Client: What is the starting design, and how does it sit on its target?

Consultant: The target is ferredoxin from Halobacteria: MEFLDYEAIADRGWDLEDADLFAKAADADLAPADHGRLLVEPDESLLEAAENRGFSWPFSCRGGACANCAVYLVEGELSQPANHILSEEHAERGFRLSCNGYPLSEELKVVFNVKHLPELDELRLPPGPFRRAASE

The starting minibinder is: PLTIEEVMKKANEYKSYLFIFIKEQLKKLKKISDKLSEEKKERILSIMYYTMKYYEGDEYDENYDSEKVKEWLKKQIENILNQ

Modelled complex:
């Protein structure tokens, strides 16, 4: 999977739908956590794969019940066995939940950290209380 | 799939404003459950369950507002019921 942080897109005034988005990212000398490649095993969710490789992607419920883990799928295919919050319209635009997204293609290109996009505003869980060291 | 009984059991683990509210919503859901598709019921129950998991062990945090969480939850349930 090739991944790109939405903050890097926003900071540069790029558009999420730019056809050359990942080519521009490769030329921009981004930090490894902002743009890179990682292997997703068939039995890993995208979120699990990122965590297992030492990355810290956004999440909250881990159950498909909120959009805090949302990603934008630019290329490839995902299965989503647990999606309780994203509408068909969100999915048609390219939104997926990384906490319950599993690879169906050899190549994936995803933009993570998209939860603050206006399309997802009402689907974010409100800030939670501090609990058990905030490991989640 | 989650059942009303399983989600009620979770709601009884803590006594917070949010968990009390969720128990009230479960009682309402039980009254209309025969009129709902299994898909809608599963979505509503899953949202209630994972919301409780995220907020369990509620402590007073400056950014935590249980009224905002109740409003968010009402909205998600209404959206599903109106589909």

Every structure and outcome here comes from computation, not experiment. The binder's third helix lies against target Ser60, Gly63, Ala65 and His84, and reaches the loop from Leu125 to Pro129. From its fourth helix, Trp72 nestles among target Cys66, Ile85 and Leu123 through Pro126, hydrogen bonding to the backbone of Glu122 and Arg124.

Client: What happens with Tyr55Arg, Lys68Ile and Lys75Arg in the binder?

Consultant: Predicted binding is weaker. On helix three, Tyr55 hydrogen bonds to the target's Pro126 backbone and covers Gly128 and Pro129; arginine trades all that for Phe130. On helix four, Ile68 leans more closely on Pro126, but Arg75 lacks lysine's salt bridge to Glu122. The pose also moves, so blame is hard to assign.

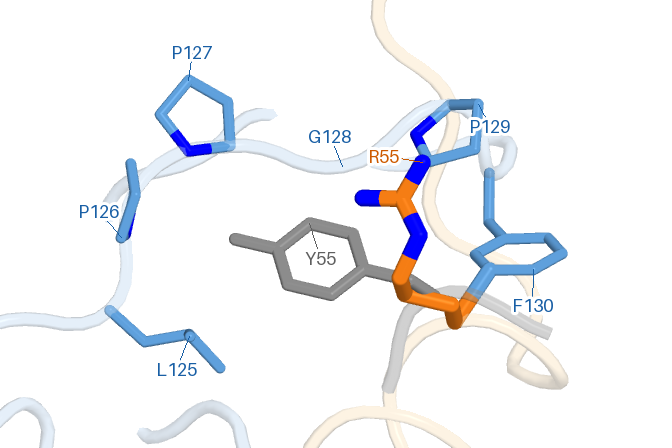
Binder Tyr55Arg near target Leu125 through Phe130, with the old side chain gray, the new one orange and target residues blue. Dashes in these pictures mark polar contacts in a single prediction; only those that persist from model to model count as bonds in the text.

Client: And Arg43Ser, Tyr55Phe and Trp72Tyr?

Consultant: This mutant underperforms badly in silico, with no reliable placement on the target. Serine probably cannot replace helix-three Arg43's hydrogen bond to the target's His84 backbone, phenylalanine lacks Tyr55's hydroxyl, and tyrosine offers less surface than Trp72. Any of these could matter.

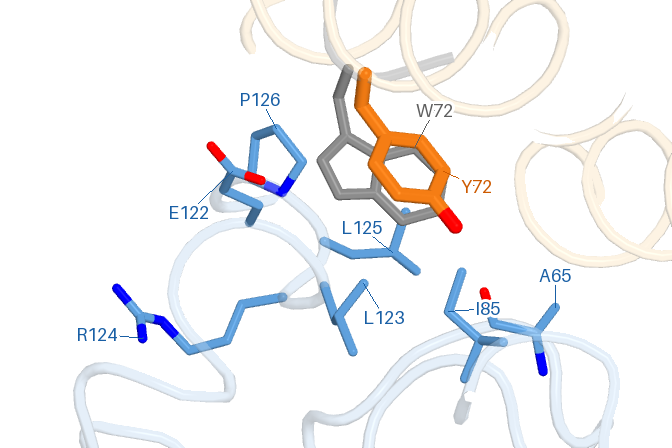
Trp72Tyr, overlaid on the earlier design's pose, near target Ala65, Ile85 and Glu122 through Pro126.

Client: What about Ser46Leu, Tyr50His and Trp72Leu?

Consultant: Predicted binding is far weaker, and the docking is again uncertain. On helix three, leucine adds bulk where Ser46 meets target His84, and histidine puts a more polar ring where Tyr50 covers Gly63 and Ala65. Losing Trp72's broad, hydrogen-bonding ring is a plausible cause, though not an isolated one.

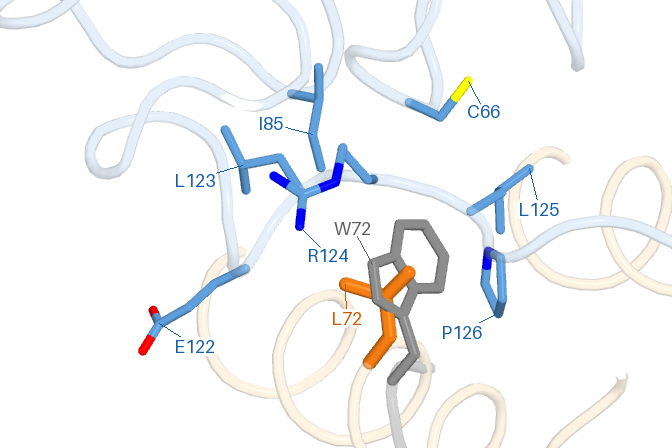
Trp72Leu beside target Cys66, Ile85 and Glu122 through Pro126.

Client: How do Tyr14Trp, Asp58Trp and Lys75Asp fare?

Consultant: They are predicted to diminish binding, and leave no trustworthy pose. Binder loop residues Tyr14 and Asp58 only graze target Arg132 and Pro129, respectively. Asp75 replaces a salt-bridge partner of Glu122 with a like charge, which may repel it.

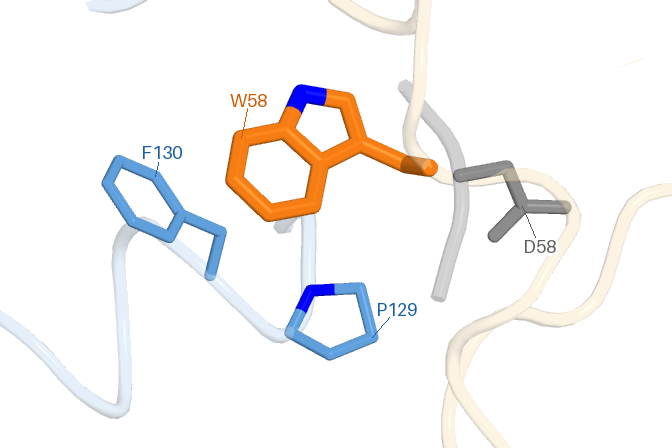
Asp58Trp near target Pro129 and Phe130.

Client: What of Ser46Ala, Asn63His and Gln76Asn?

Consultant: This mutant outperforms the start in silico and becomes the current lead, carrying all three forward. Ala46 still rests on target His84, while the binder's loop residue 63 loses its faint touch on Pro127. On helix four, Asn76 keeps glutamine's contact with Ile85 and its hydrogen bond to the Glu122 backbone. Binder Glu42 and Asp58 gain packing and Ile47 loses some, but nothing singles out a cause.

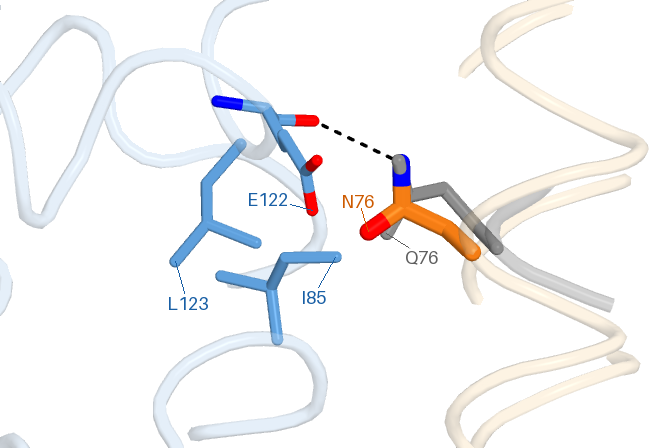
Gln76Asn beside target Ile85, Glu122 and Leu123.

Client: What does Tyr50Phe do alone?

Consultant: Predicted binding is essentially unchanged, so the current lead stays. Both rings cover target Gly63 and Ala65, suggesting that the hydroxyl contributes little.

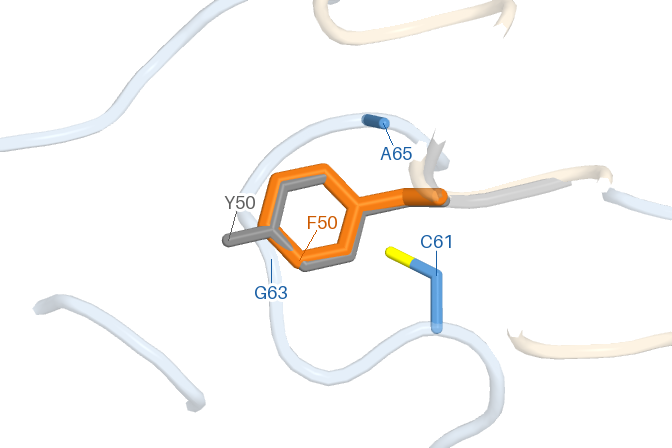
Tyr50Phe near target Cys61, Gly63 and Ala65.

Client: And Ile80Thr, on helix four?

Consultant: It is about level with the current lead in silico and is not kept. Isoleucine only brushes target His84, and threonine has no lasting contact, so this position seems peripheral.

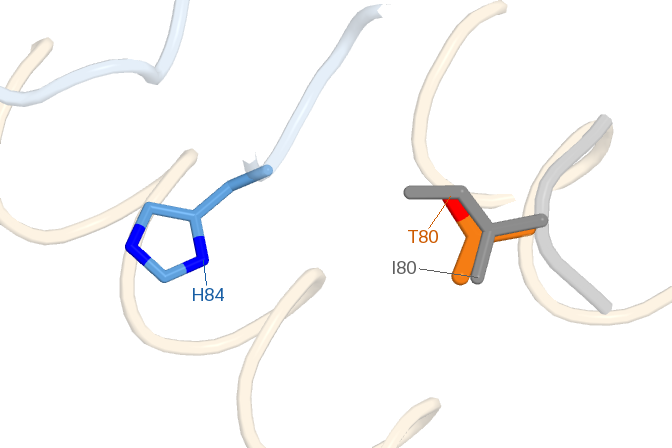
Ile80Thr near target His84.

Client: What about Tyr50Ile?

Consultant: It is predicted to boost binding and gives us a new current lead. Isoleucine keeps target Gly63 and Ala65 and adds Cys61. Binder Ile47 regains His84, Tyr54 reaches Cys61 and Tyr55 reaches Leu125, although Glu42 eases off His84. My inference is that this compact, branched side chain lets helix three settle closer against the small residues of the target loop.

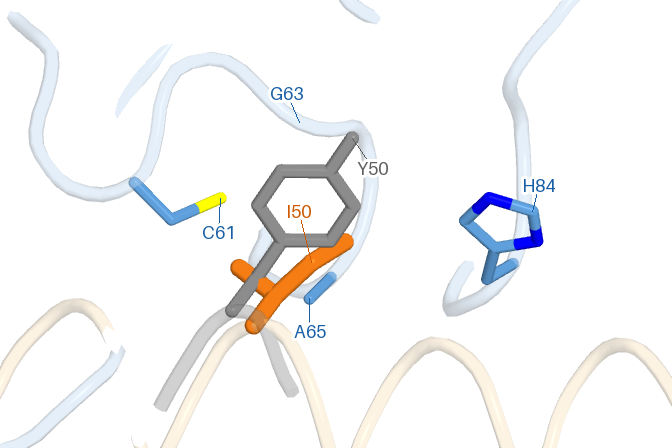
Tyr50Ile among target Cys61, Gly63, Ala65 and His84.

Client: How about Ile50Leu, Tyr55Phe and Asn76Leu?

Consultant: Predicted binding is much weaker, without a dependable pose. Leu50 moves the branch point facing target Cys61, while Phe55 and Leu76 remove polar groups from residues that bond to the backbone of Pro126 and Glu122. Their separate effects are unknown.

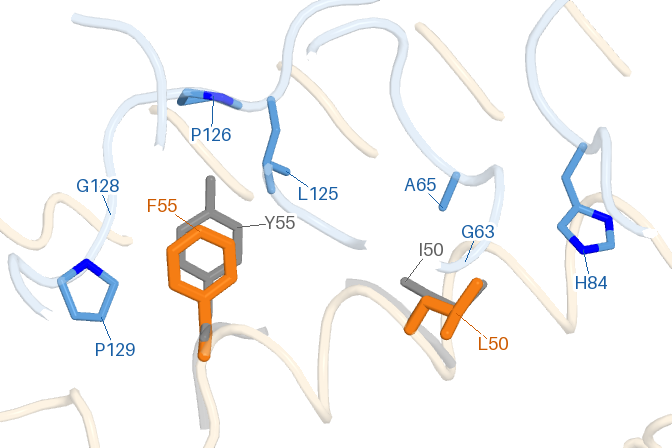
Tyr55Phe and Ile50Leu near target Gly63, Ala65, His84, Leu125, Pro126, Gly128 and Pro129.

Client: And Glu42Gln, Asp58Ala and Asn76Leu?

Consultant: These are predicted to diminish binding sharply. On helix three, Gln42 loses a marginal contact with target His84, while Ala58 still touches Pro129. Leu76 keeps Ile85 but loses the Glu122 hydrogen bond, and binder Trp72 comes away from Cys66 and Ile85. That suggests the amide helps seat helix four, though the substitution is never tested alone.

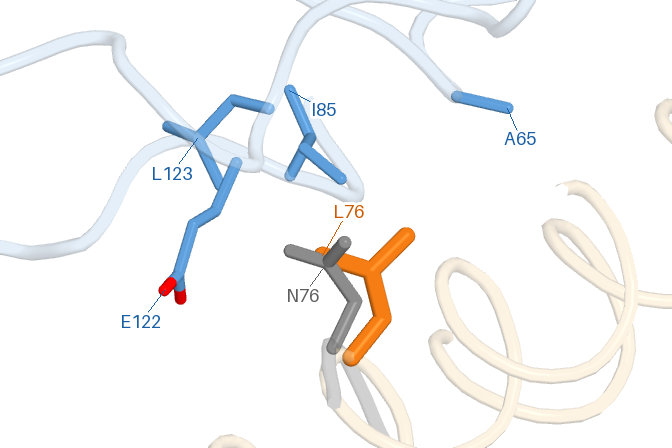
Asn76Leu near target Ala65, Ile85, Glu122 and Leu123.

Client: What does Ile50Met give?

Consultant: Weaker predicted binding than the current lead. Methionine touches the same target Cys61, Gly63 and Ala65, and binder Asp58 even gains a salt bridge to Arg132. The contacts do not explain the drop; perhaps the flexible chain fits less snugly.

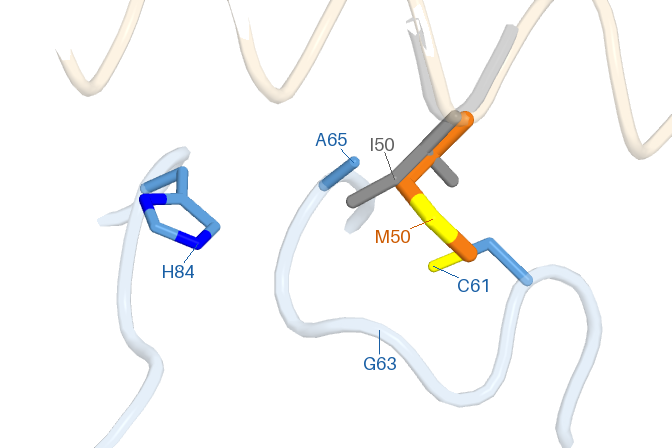
Ile50Met among target Cys61, Gly63, Ala65 and His84.

Client: And Gly57Pro, in the loop after helix three?

Consultant: Predicted binding is stronger, and this becomes the current lead. Glycine has no stable contact, and proline merely skims target Arg132. However, binder Tyr60 now packs against Arg131, Glu62 forms a salt bridge with it, and Tyr64 gains Pro129 as Asp58 loses it. Proline restricts the backbone, so it may hold the loop in a shape that presents these neighbors.

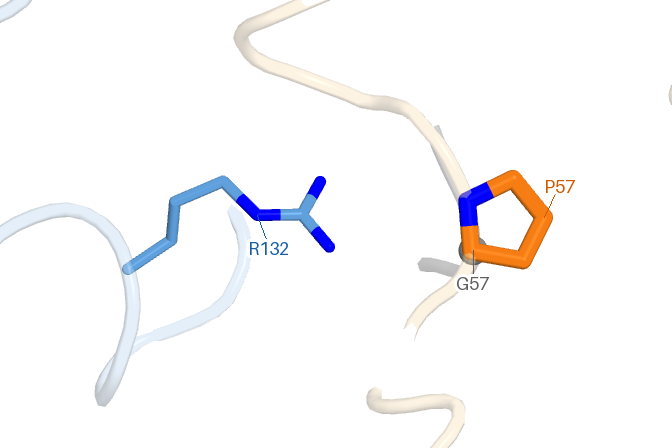
Gly57Pro near target Arg132.

Client: What about Ile20Leu, on helix two?

Consultant: Predicted binding hardly moves, and the substitution is left behind. Neither of these similar hydrophobic side chains engages the target steadily.

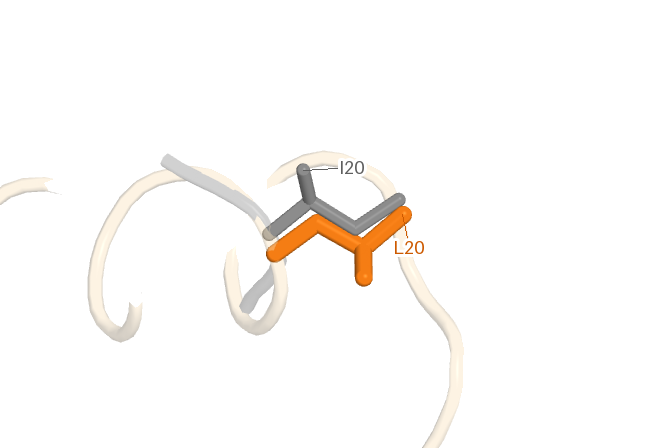
Ile20Leu, with no target residue near enough to draw.

Client: How do Tyr54Arg, Glu62Val and Tyr64Phe do?

Consultant: The mutant underperforms in silico. On helix three, Arg54 gains hydrogen bonds to target Ser60 and Gly128 but gives up tyrosine's Leu125 packing and backbone bond to Arg132. In the binder loop, Val62 still touches Arg131 but loses the salt bridge and hydrogen bond, and Phe64 keeps Pro129 without Gly128. The new bonds apparently fail to repay the combined losses.

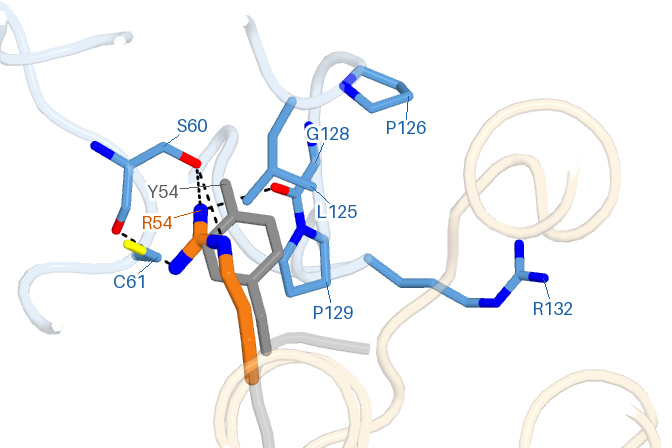
Tyr54Arg near target Ser60, Cys61, Leu125, Pro126, Gly128, Pro129 and Arg132.

Client: And Ile50Val, Glu56Thr and Tyr64Trp?

Consultant: Together they are predicted to diminish binding. The smaller Val50 retains isoleucine's partners. In the binder loop, Thr56 loses glutamate's backbone hydrogen bond to target Arg132, and Trp64 loses Gly128. Binder Tyr60 also leaves Arg131, so a loosened loop may be responsible.

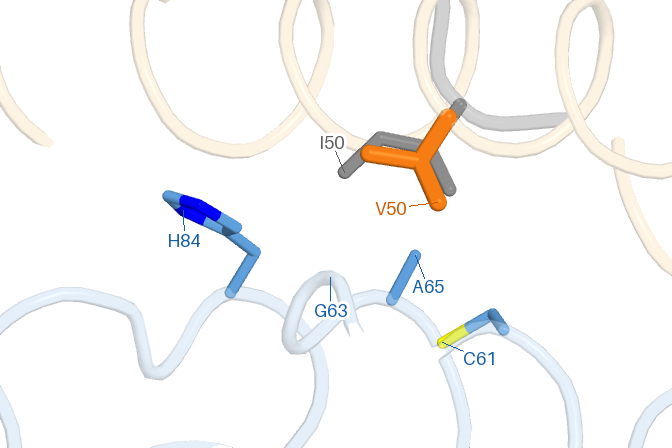
Ile50Val among target Cys61, Gly63, Ala65 and His84.

Client: What does Lys53Glu do, on helix three?

Consultant: Predicted binding stays about the same, so it is not adopted. Lysine scarcely reaches target Arg132, whereas Glu53 makes a backbone hydrogen bond with it. Binder Glu56 and Asp58 gain contacts with Arg131, but Tyr60's packing and Glu62's salt bridge there disappear, which looks like an even exchange.

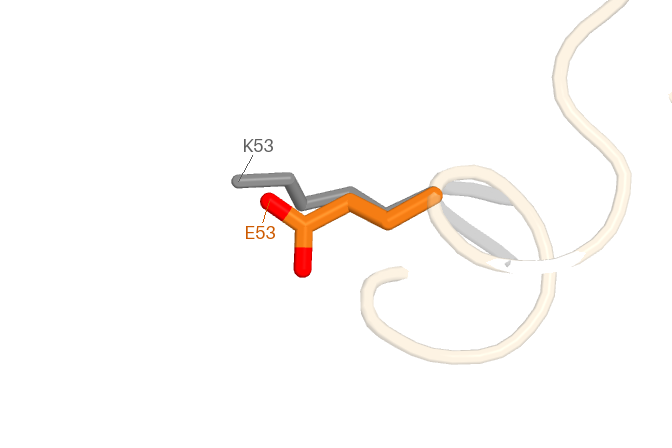
Lys53Glu, with no target residue close enough to appear.

Client: Which design is best overall?

Consultant: The one carrying Ser46Ala, Tyr50Ile, Gly57Pro, Asn63His and Gln76Asn: PLTIEEVMKKANEYKSYLFIFIKEQLKKLKKISDKLSEEKKERILAIMYITMKYYEPDEYDEHYDSEKVKEWLKKNIENILNQ

Its predicted binding is far stronger than the start's, and its interface is modelled with confidence.

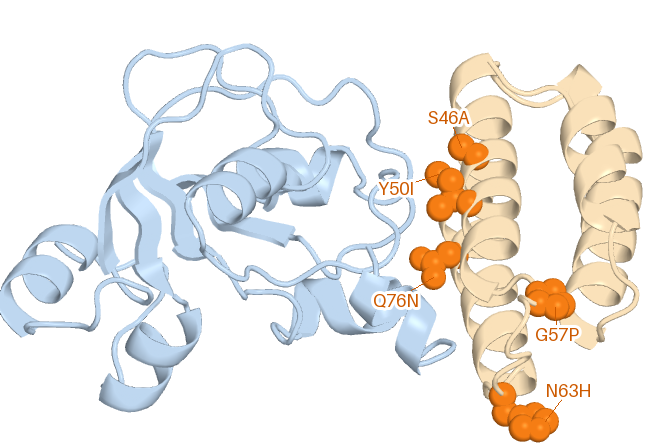
The final complex, with the target pale blue, the binder pale orange and side chains differing from the start as orange spheres.

Client: So what does this target want from a binder?

Consultant: The predictions favor isoleucine at binder position 50, against target Cys61, Gly63 and Ala65, and proline at 57, ahead of a loop whose Asp58, Tyr60 and Glu62 engage Arg131. Those two gains are isolated by single substitutions.

With less certainty, they favor keeping Trp72 in its largely hydrophobic pocket, tyrosines at 54, 55 and 64 along the target's Leu125 to Pro129 loop, and Arg43, a small residue at 46 and Ile47 around His84. Target Glu122 appears to suit lysine at 75 and an amide at 76.

They disfavor methionine or an aromatic ring in place of Ile50, and combinations that shrink Trp72, reverse Lys75's charge or remove the backbone-binding polar groups at 55 and 76.